Client: What is the target, and where does the binder sit?

Consultant: It is a sugar-binding domain-containing protein from Bacilli, possibly just one domain of it. The site combines a short helix, strand residues and loops rich in glycine and aromatic side chains.

Client: Here is the target: HYYHDTAEFKTGSRFIKSLNGAWRFNFAKTPAERPVDFYQPDFDATDFDTIQVPGHIELAGYGQIQYINTLYPWEGKIYRRPPYTLNQDQLTPGLFSDAADNTVGSYLKTFDLDDAFKGQRIIIQFQGVEEALYVWLNGHFIGYAEDSFTRSEFDLTPYIQDQGNVLAVRVYKHSTAAFIEDQDMFRFSGIFRDVNILAEHASHI

And the starting minibinder, 80 residues long: GERFRRLKREFERVLRMLRQSLEKPASRAELRREKRLIEQLMRLMSQLRKAAKSKREKDQVLQLQSELQAAYTRMQRKHQ

Computed backbone of the complex, before any changes:
Amino acid sequence: HYYHDTAEFKTGSRFIKSLNGAWRFNFAKTPAERPVDFYQPDFDATDFDTIQVPGHIELAGYGQIQYINTLYPWEGKIYRRPPYTLNQDQLTPGLFSDAADNTVGSYLKTFDLDDAFKGQRIIIQFQGVEEALYVWLNGHFIGYAEDSFTRSEFDLTPYIQDQGNVLAVRVYKHSTAAFIEDQDMFRFSGIFRDVNILAEHASHI
Amino acid sequence: GERFRRLKREFERVLRMLRQSLEKPASRAELRREKRLIEQLMRLMSQLRKAAKSKREKDQVLQLQSELQAAYTRMQRKHQ
């Protein structure tokens, strides 16, 4: 009754394709430095790095210094530091320039559809992304999610092509909720679990 | 090179300490220890990336990074 994701059919799901592996990647230390239009079809990604997915951005060597000592609020830079470590720039509204340490990862992945996926409802599945996730396909905005440890799924069907698909994913390190509640763990970010493309039965729930 | 090999041995030693801590029940003390070990491993990774010259050494860095990633994921799940 089962088909594996190697082009075999499964009950309830026809095919699964993994997007794990090397993705093109840009790391921005602040939101202002992010490549704003990286999701556009004609974006020039020549200067992007390569990063392995799944994996945390920080464990791949980006932004590591910012996170080494964040064990308690007082050990962070913003309201989580002892008052004597604050400087005048941190009093600017909307700055929390330490809050402007909301680093941004911009990911690009290209893929083609195998014949078995053609004509099907196509779902992309992120098993886990920390924290705020924005998704585009072929220049079109697909969706947004903030639930890091729960699977996020998006319907790609309206914009999927047989060949030359460009998936763009932007990940902000902090959402508003996480920024307030994150006291006991490292503040790492990125696409840290598997990314899959699924073919599903049309109009099936 | 010799520097790379020394760094890799130290990384593997610290990783074993982290894995041993991960075998124990969740507690605040174990979480603090595991965080310090991960910080040490990240510093060693930075040094390993700098020391790696050959393709073989660069491939080994990626393998060690994957192992660190897996250990971190295990720590997150343990303390959720």

How should I read the outcomes?

Consultant: All structures and outcomes here are predictions, with no measured affinities behind them. Each candidate is compared with the parent, the best design so far.

Client: What does the replacement K55R do?

Consultant: It scores level with the parent and is not kept. Neither lysine nor arginine at this helix 3 position keeps contact with the target.

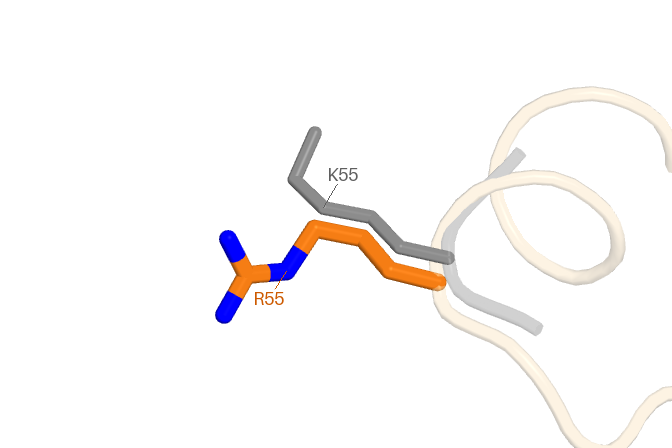
K55R, with no target residue near enough to draw; close-ups show old side chains in gray, new ones in orange and target residues in blue. The close-ups each come from a single predicted structure, whose polar contacts are dashed; a bond that most other predictions lack is treated as absent in the text.

Client: And R32G+S46A+Q69R?

Consultant: That scores far below the parent, with no reliable placement on the target. In the parent, R32 makes no lasting contact and S46 only grazes target Q64, while Q69 lies against target G55 and L59 and hydrogen-bonds to the H56 backbone. Arginine may fit poorly there, though its effect is not isolated.

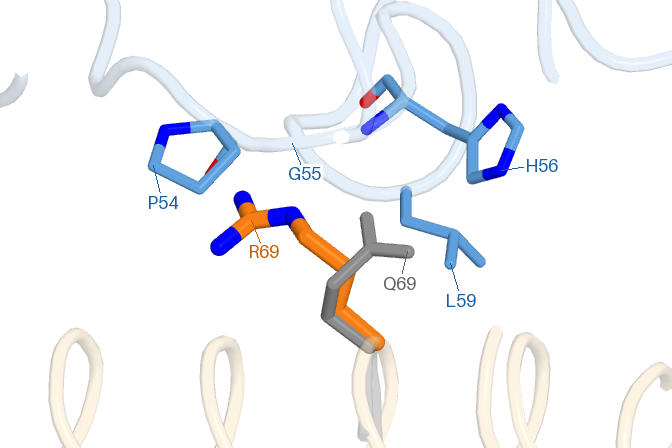
Q69R overlaid on the parent's pose, beside target G55, H56 and L59.

Client: What about Q69L alone?

Consultant: It also scores far below, and its pose is uncertain. Leucine's side chain cannot hydrogen-bond to target H56, which suggests that this spot needs a polar group.

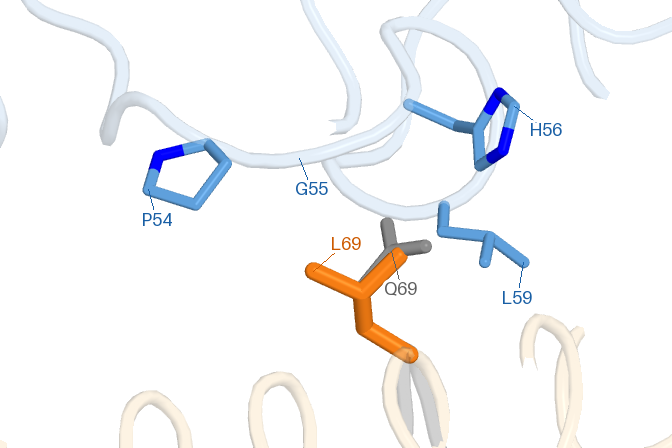
Q69L on the parent's pose, near target G55, H56 and L59.

Client: How does S46Q+R49S+K55R fare?

Consultant: It scores far above the parent and takes its place. On helix 2, Q46 reaches the backbone of target G61 and G63, making hydrogen bonds the shorter serine lacks. Binder S49 gives up arginine's bonds to the target's L59 and A60 backbone, and R55 stays out of contact. The pose shifts, bringing binder E39 and M42 against target I65. Glutamine is the likeliest contributor, but the smaller residue at 49 could also permit the shift.

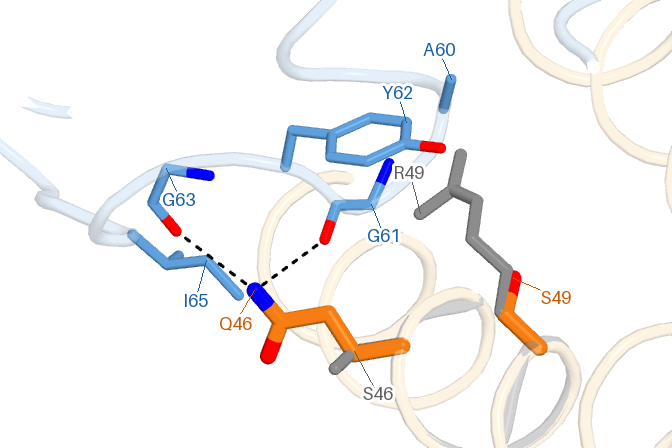
S46Q+R49S, with the old binder overlaid on the new pose, near target A60, G61 and G63.

Client: What happens with Q65F+L68I+Y72T?

Consultant: The candidate scores far below the parent and has no dependable pose. Phenylalanine cannot reproduce binder Q65's hydrogen bond to the target Q52 backbone. Isoleucine reshapes a contact with target L59, and threonine removes the ring resting on target H56, L59 and F188. Any of these could matter.

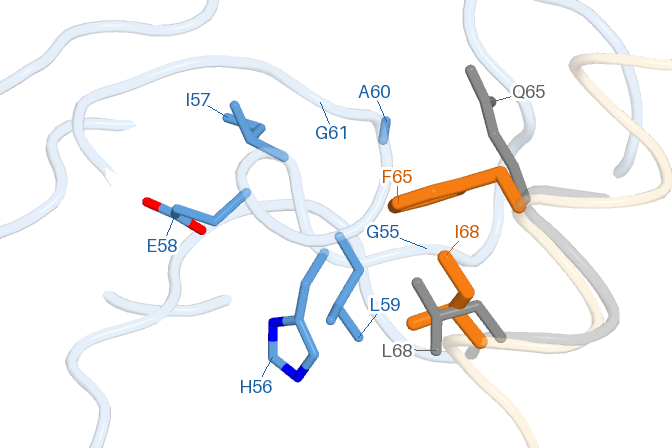
Q65F+L68I on the parent's pose, near target H56, L59 and A60.

Client: And E39S+R43A+M45L?

Consultant: Far below the parent, with its placement unresolved. Binder E39 touches target I65, Y67 and F186 and bonds to the Y67 backbone. Binder R43 also meets I65, while M45 covers target A60 and G61. Shorter side chains probably leave helix 2 with too little reach.

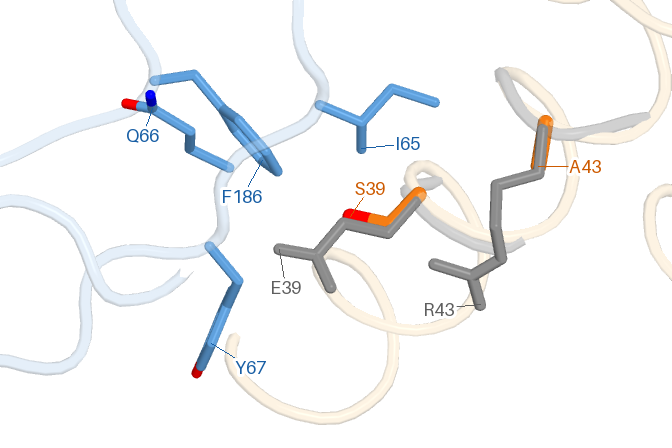
E39S+R43A on the parent's pose, near target I65, Y67 and F186.

Client: Where does E39M+M42Y+L68V land?

Consultant: It scores far below, without a convincing pose. The parent's flexible M42 nestles among target E58, L59, I65 and F188, where a rigid tyrosine may not fit. Losing binder E39's hydrogen bond or shortening L68 could contribute too.

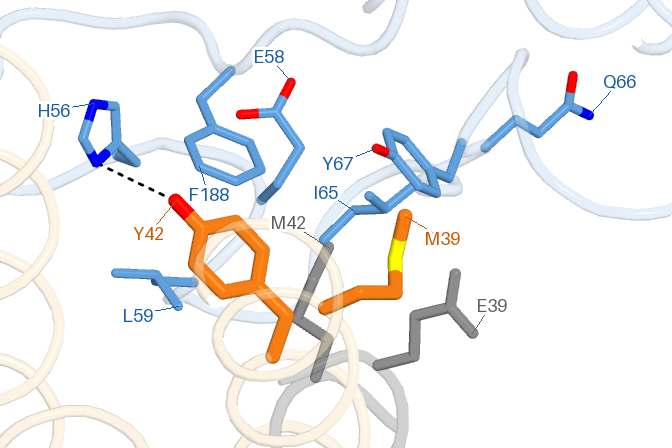
M42Y+E39M near target L59, I65, Y67 and F188.

Client: What about M17Q+E39M+Q69H?

Consultant: It scores about even, so the parent stays. Position 17, on helix 1, is outside the interface. Binder M39 still touches target I65 and F186 but loses Y67. Binder H69 trades the backbone bond with target H56 for one with F192, and lies against P54 and G55. Both interface replacements seem tolerable here, pointing to M42Y or L68V as the previous candidate's problem.

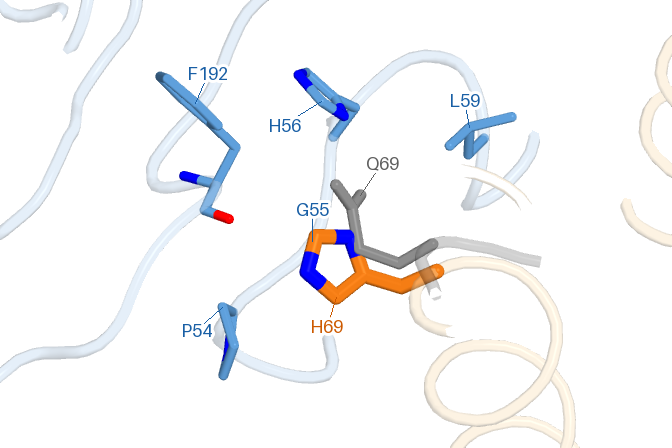
Q69H among target P54, G55, H56 and F192.

Client: And Q69H within L62Y+Q65H+Q69H?

Consultant: That combination scores far below the parent, and no clear pose emerges. Binder L62 normally lies along target T50, I51 and Q52, with Q65 bonding beside it. Since H69 is tolerated in the previous candidate, the new rings at 62 and 65 are the stronger suspects.

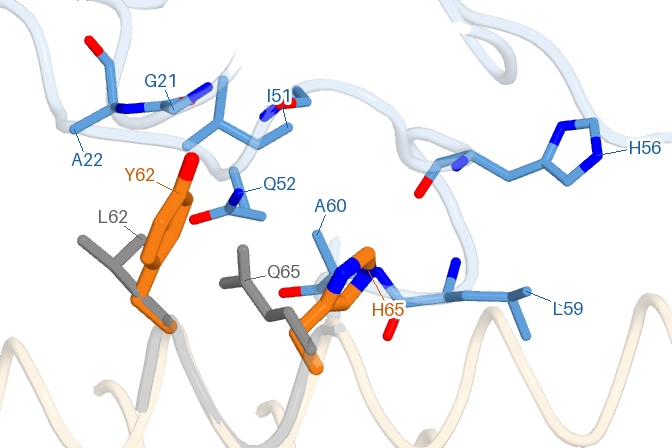
L62Y+Q65H on the parent's pose, near target I51, Q52 and A60.

Client: How about K35L+M45R+Q69M?

Consultant: It scores far below and cannot be placed reliably. Methionine at 69, like leucine, forfeits the hydrogen bond. The other replacements may disturb binder K35's contact with target Y67 and F186, or put an unwelcome charge against target A60 and G61.

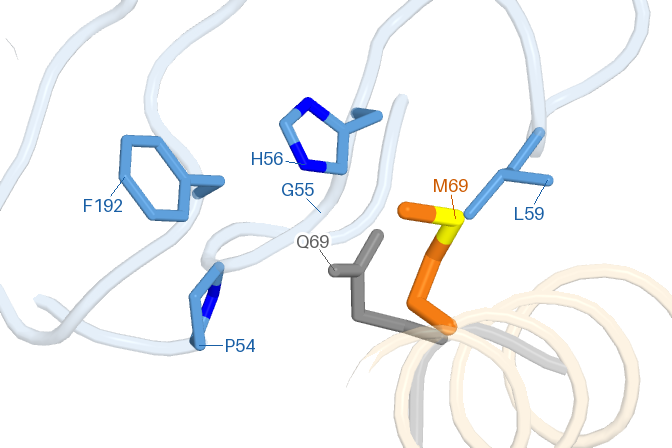
Q69M on the parent's pose, near target G55, H56 and F192.

Client: What does Q46M do by itself?

Consultant: This single replacement scores far below the parent, leaving the pose in doubt. Methionine has similar reach but cannot make glutamine's bonds to target G61 and G63, so the amide appears to be what matters.

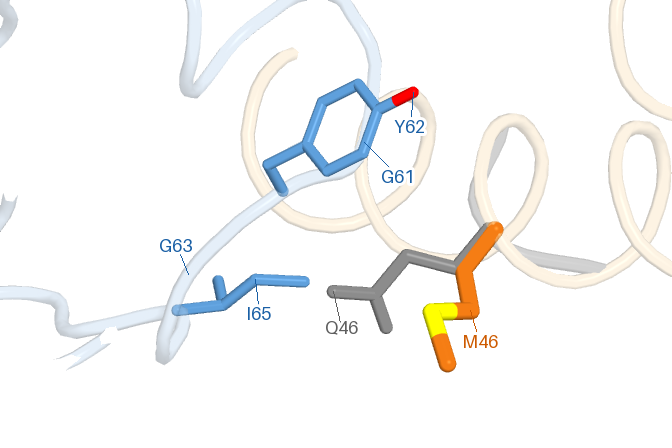
Q46M on the parent's pose, beside target G61, Y62 and G63.

Client: And R28N+M42H+Q46S?

Consultant: Again far below, with no settled placement. Binder R28 only brushes target E75. More plausible causes are a polar ring in M42's largely hydrophobic niche and a serine too short for Q46's backbone bonds.

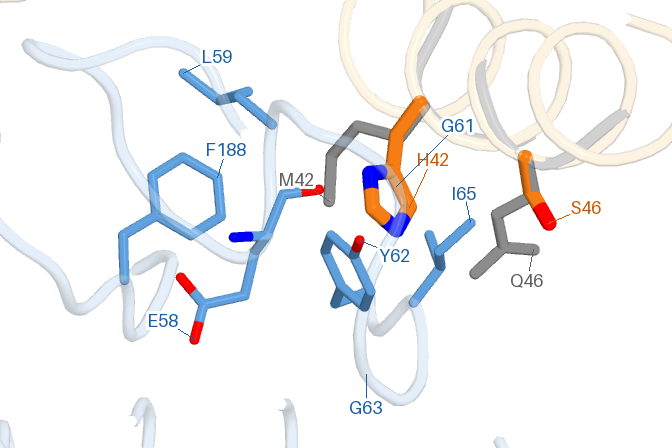
M42H+Q46S on the parent's pose, near target L59, G61, G63 and F188.

Client: What comes of S49A+L68M+Y72L?

Consultant: It scores far below the parent and lacks a trustworthy pose. Binder S49 has little contact to lose, whereas L68 and Y72 both press on target L59. Leucine may be a poor substitute for tyrosine's broad ring against target H56 and F188, although Y72L is not isolated.

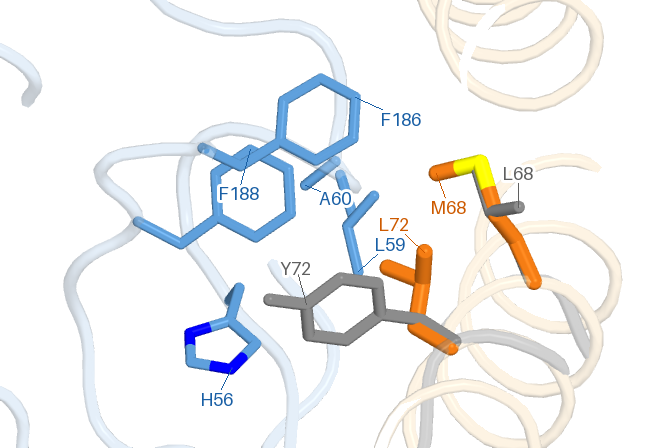
Y72L+L68M on the parent's pose, near target H56, L59 and F188.

Client: How does Q69N compare?

Consultant: It scores above the parent and is carried forward. The shorter amide keeps the bond to the target H56 backbone and now lies against L59 as well as G55. Elsewhere, binder L62 gains target A22, while binder E39 loses target F186 and Q46 loses its bond to target G63. Asparagine may simply seat helix 3 more snugly.

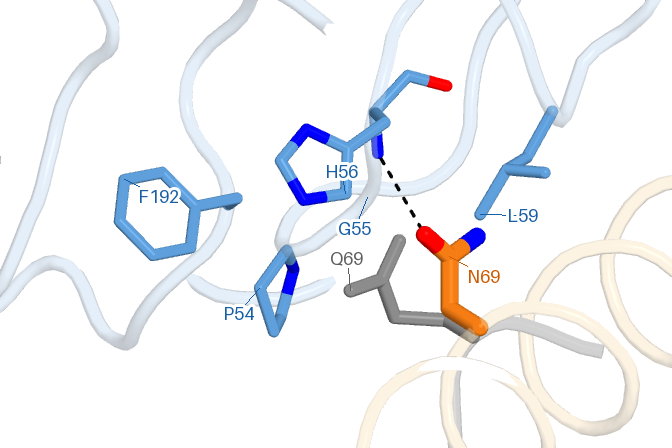
Q69N beside target G55, H56 and L59.

Client: And K35R+Q65H+M75Y?

Consultant: This one scores far below the new parent, with an uncertain pose. Binder K35 and M75 both touch target F186, which bulkier residues may crowd. Histidine may also break binder Q65's bond to target Q52.

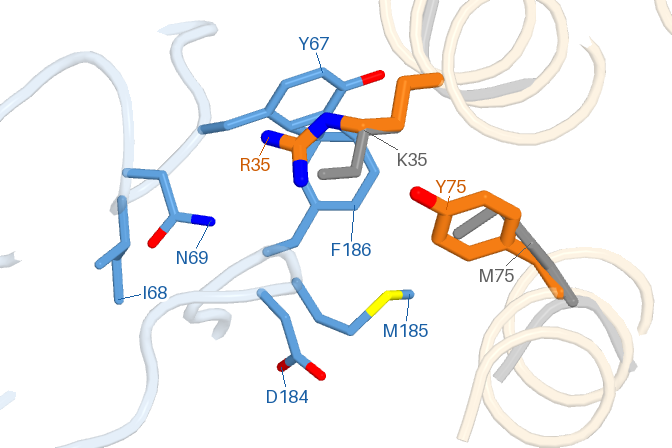
K35R+M75Y on the parent's pose, near target Y67, M185 and F186.

Client: What about S49R+T73Q+R77D?

Consultant: It scores above the parent and succeeds it. In the shifted pose, the restored binder R49 forms a salt bridge with target D49, bonds to the G61 backbone and leans on Y62. Binder Q46 regains target G63, and E39 regains target F186. Positions 73 and 77 make no stable contact before or after, so arginine is the likely explanation, though not a proven one.

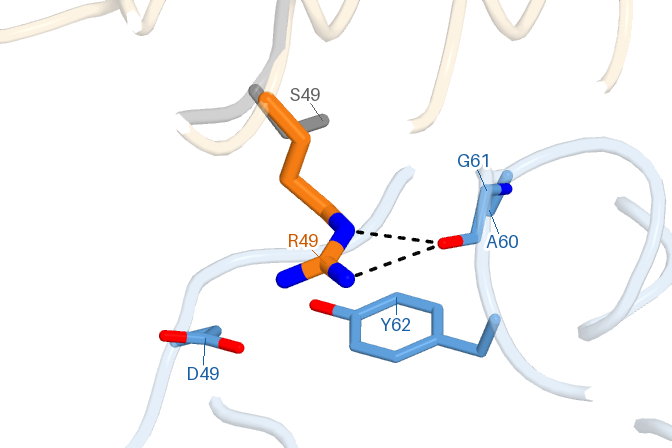
S49R near target D49, G61 and Y62.

Client: Which design is best overall?

Consultant: That one, which carries S46Q+K55R+Q69N+T73Q+R77D relative to the start. It scores far above the starting design, and its interface is predicted with confidence.

Its sequence is: GERFRRLKREFERVLRMLRQSLEKPASRAELRREKRLIEQLMRLMQQLRKAAKSRREKDQVLQLQSELNAAYQRMQDKHQ

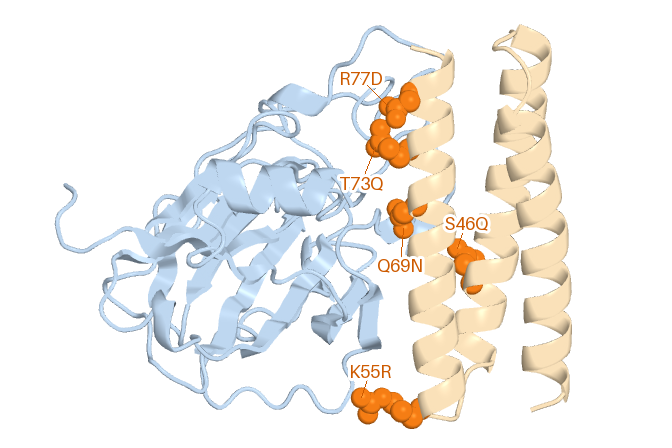
The final complex, with the target pale blue, the binder pale orange and side chains that differ from the start as orange spheres.

Client: So what does this target want from a binder?

Consultant: The predictions favor a hydrophobic center on helices 2 and 3. Binder M42, L68 and Y72 surround target L59, while I38, M75 and the chains of K35 and E39 cover target F186. Binder M45 and L62 extend the packing.

Around that center, they favor polar side chains that reach the target's backbone: glutamine at binder 46 and 65, asparagine at 69, and arginine at 49, which also pairs with target D49.

They disfavor nonpolar replacements at 46 and 69, the clearest warning because single replacements show it. Rings at 42, 62 or 65 and loss of the ring at 72 also look unfavorable, but that evidence comes only from combined replacements.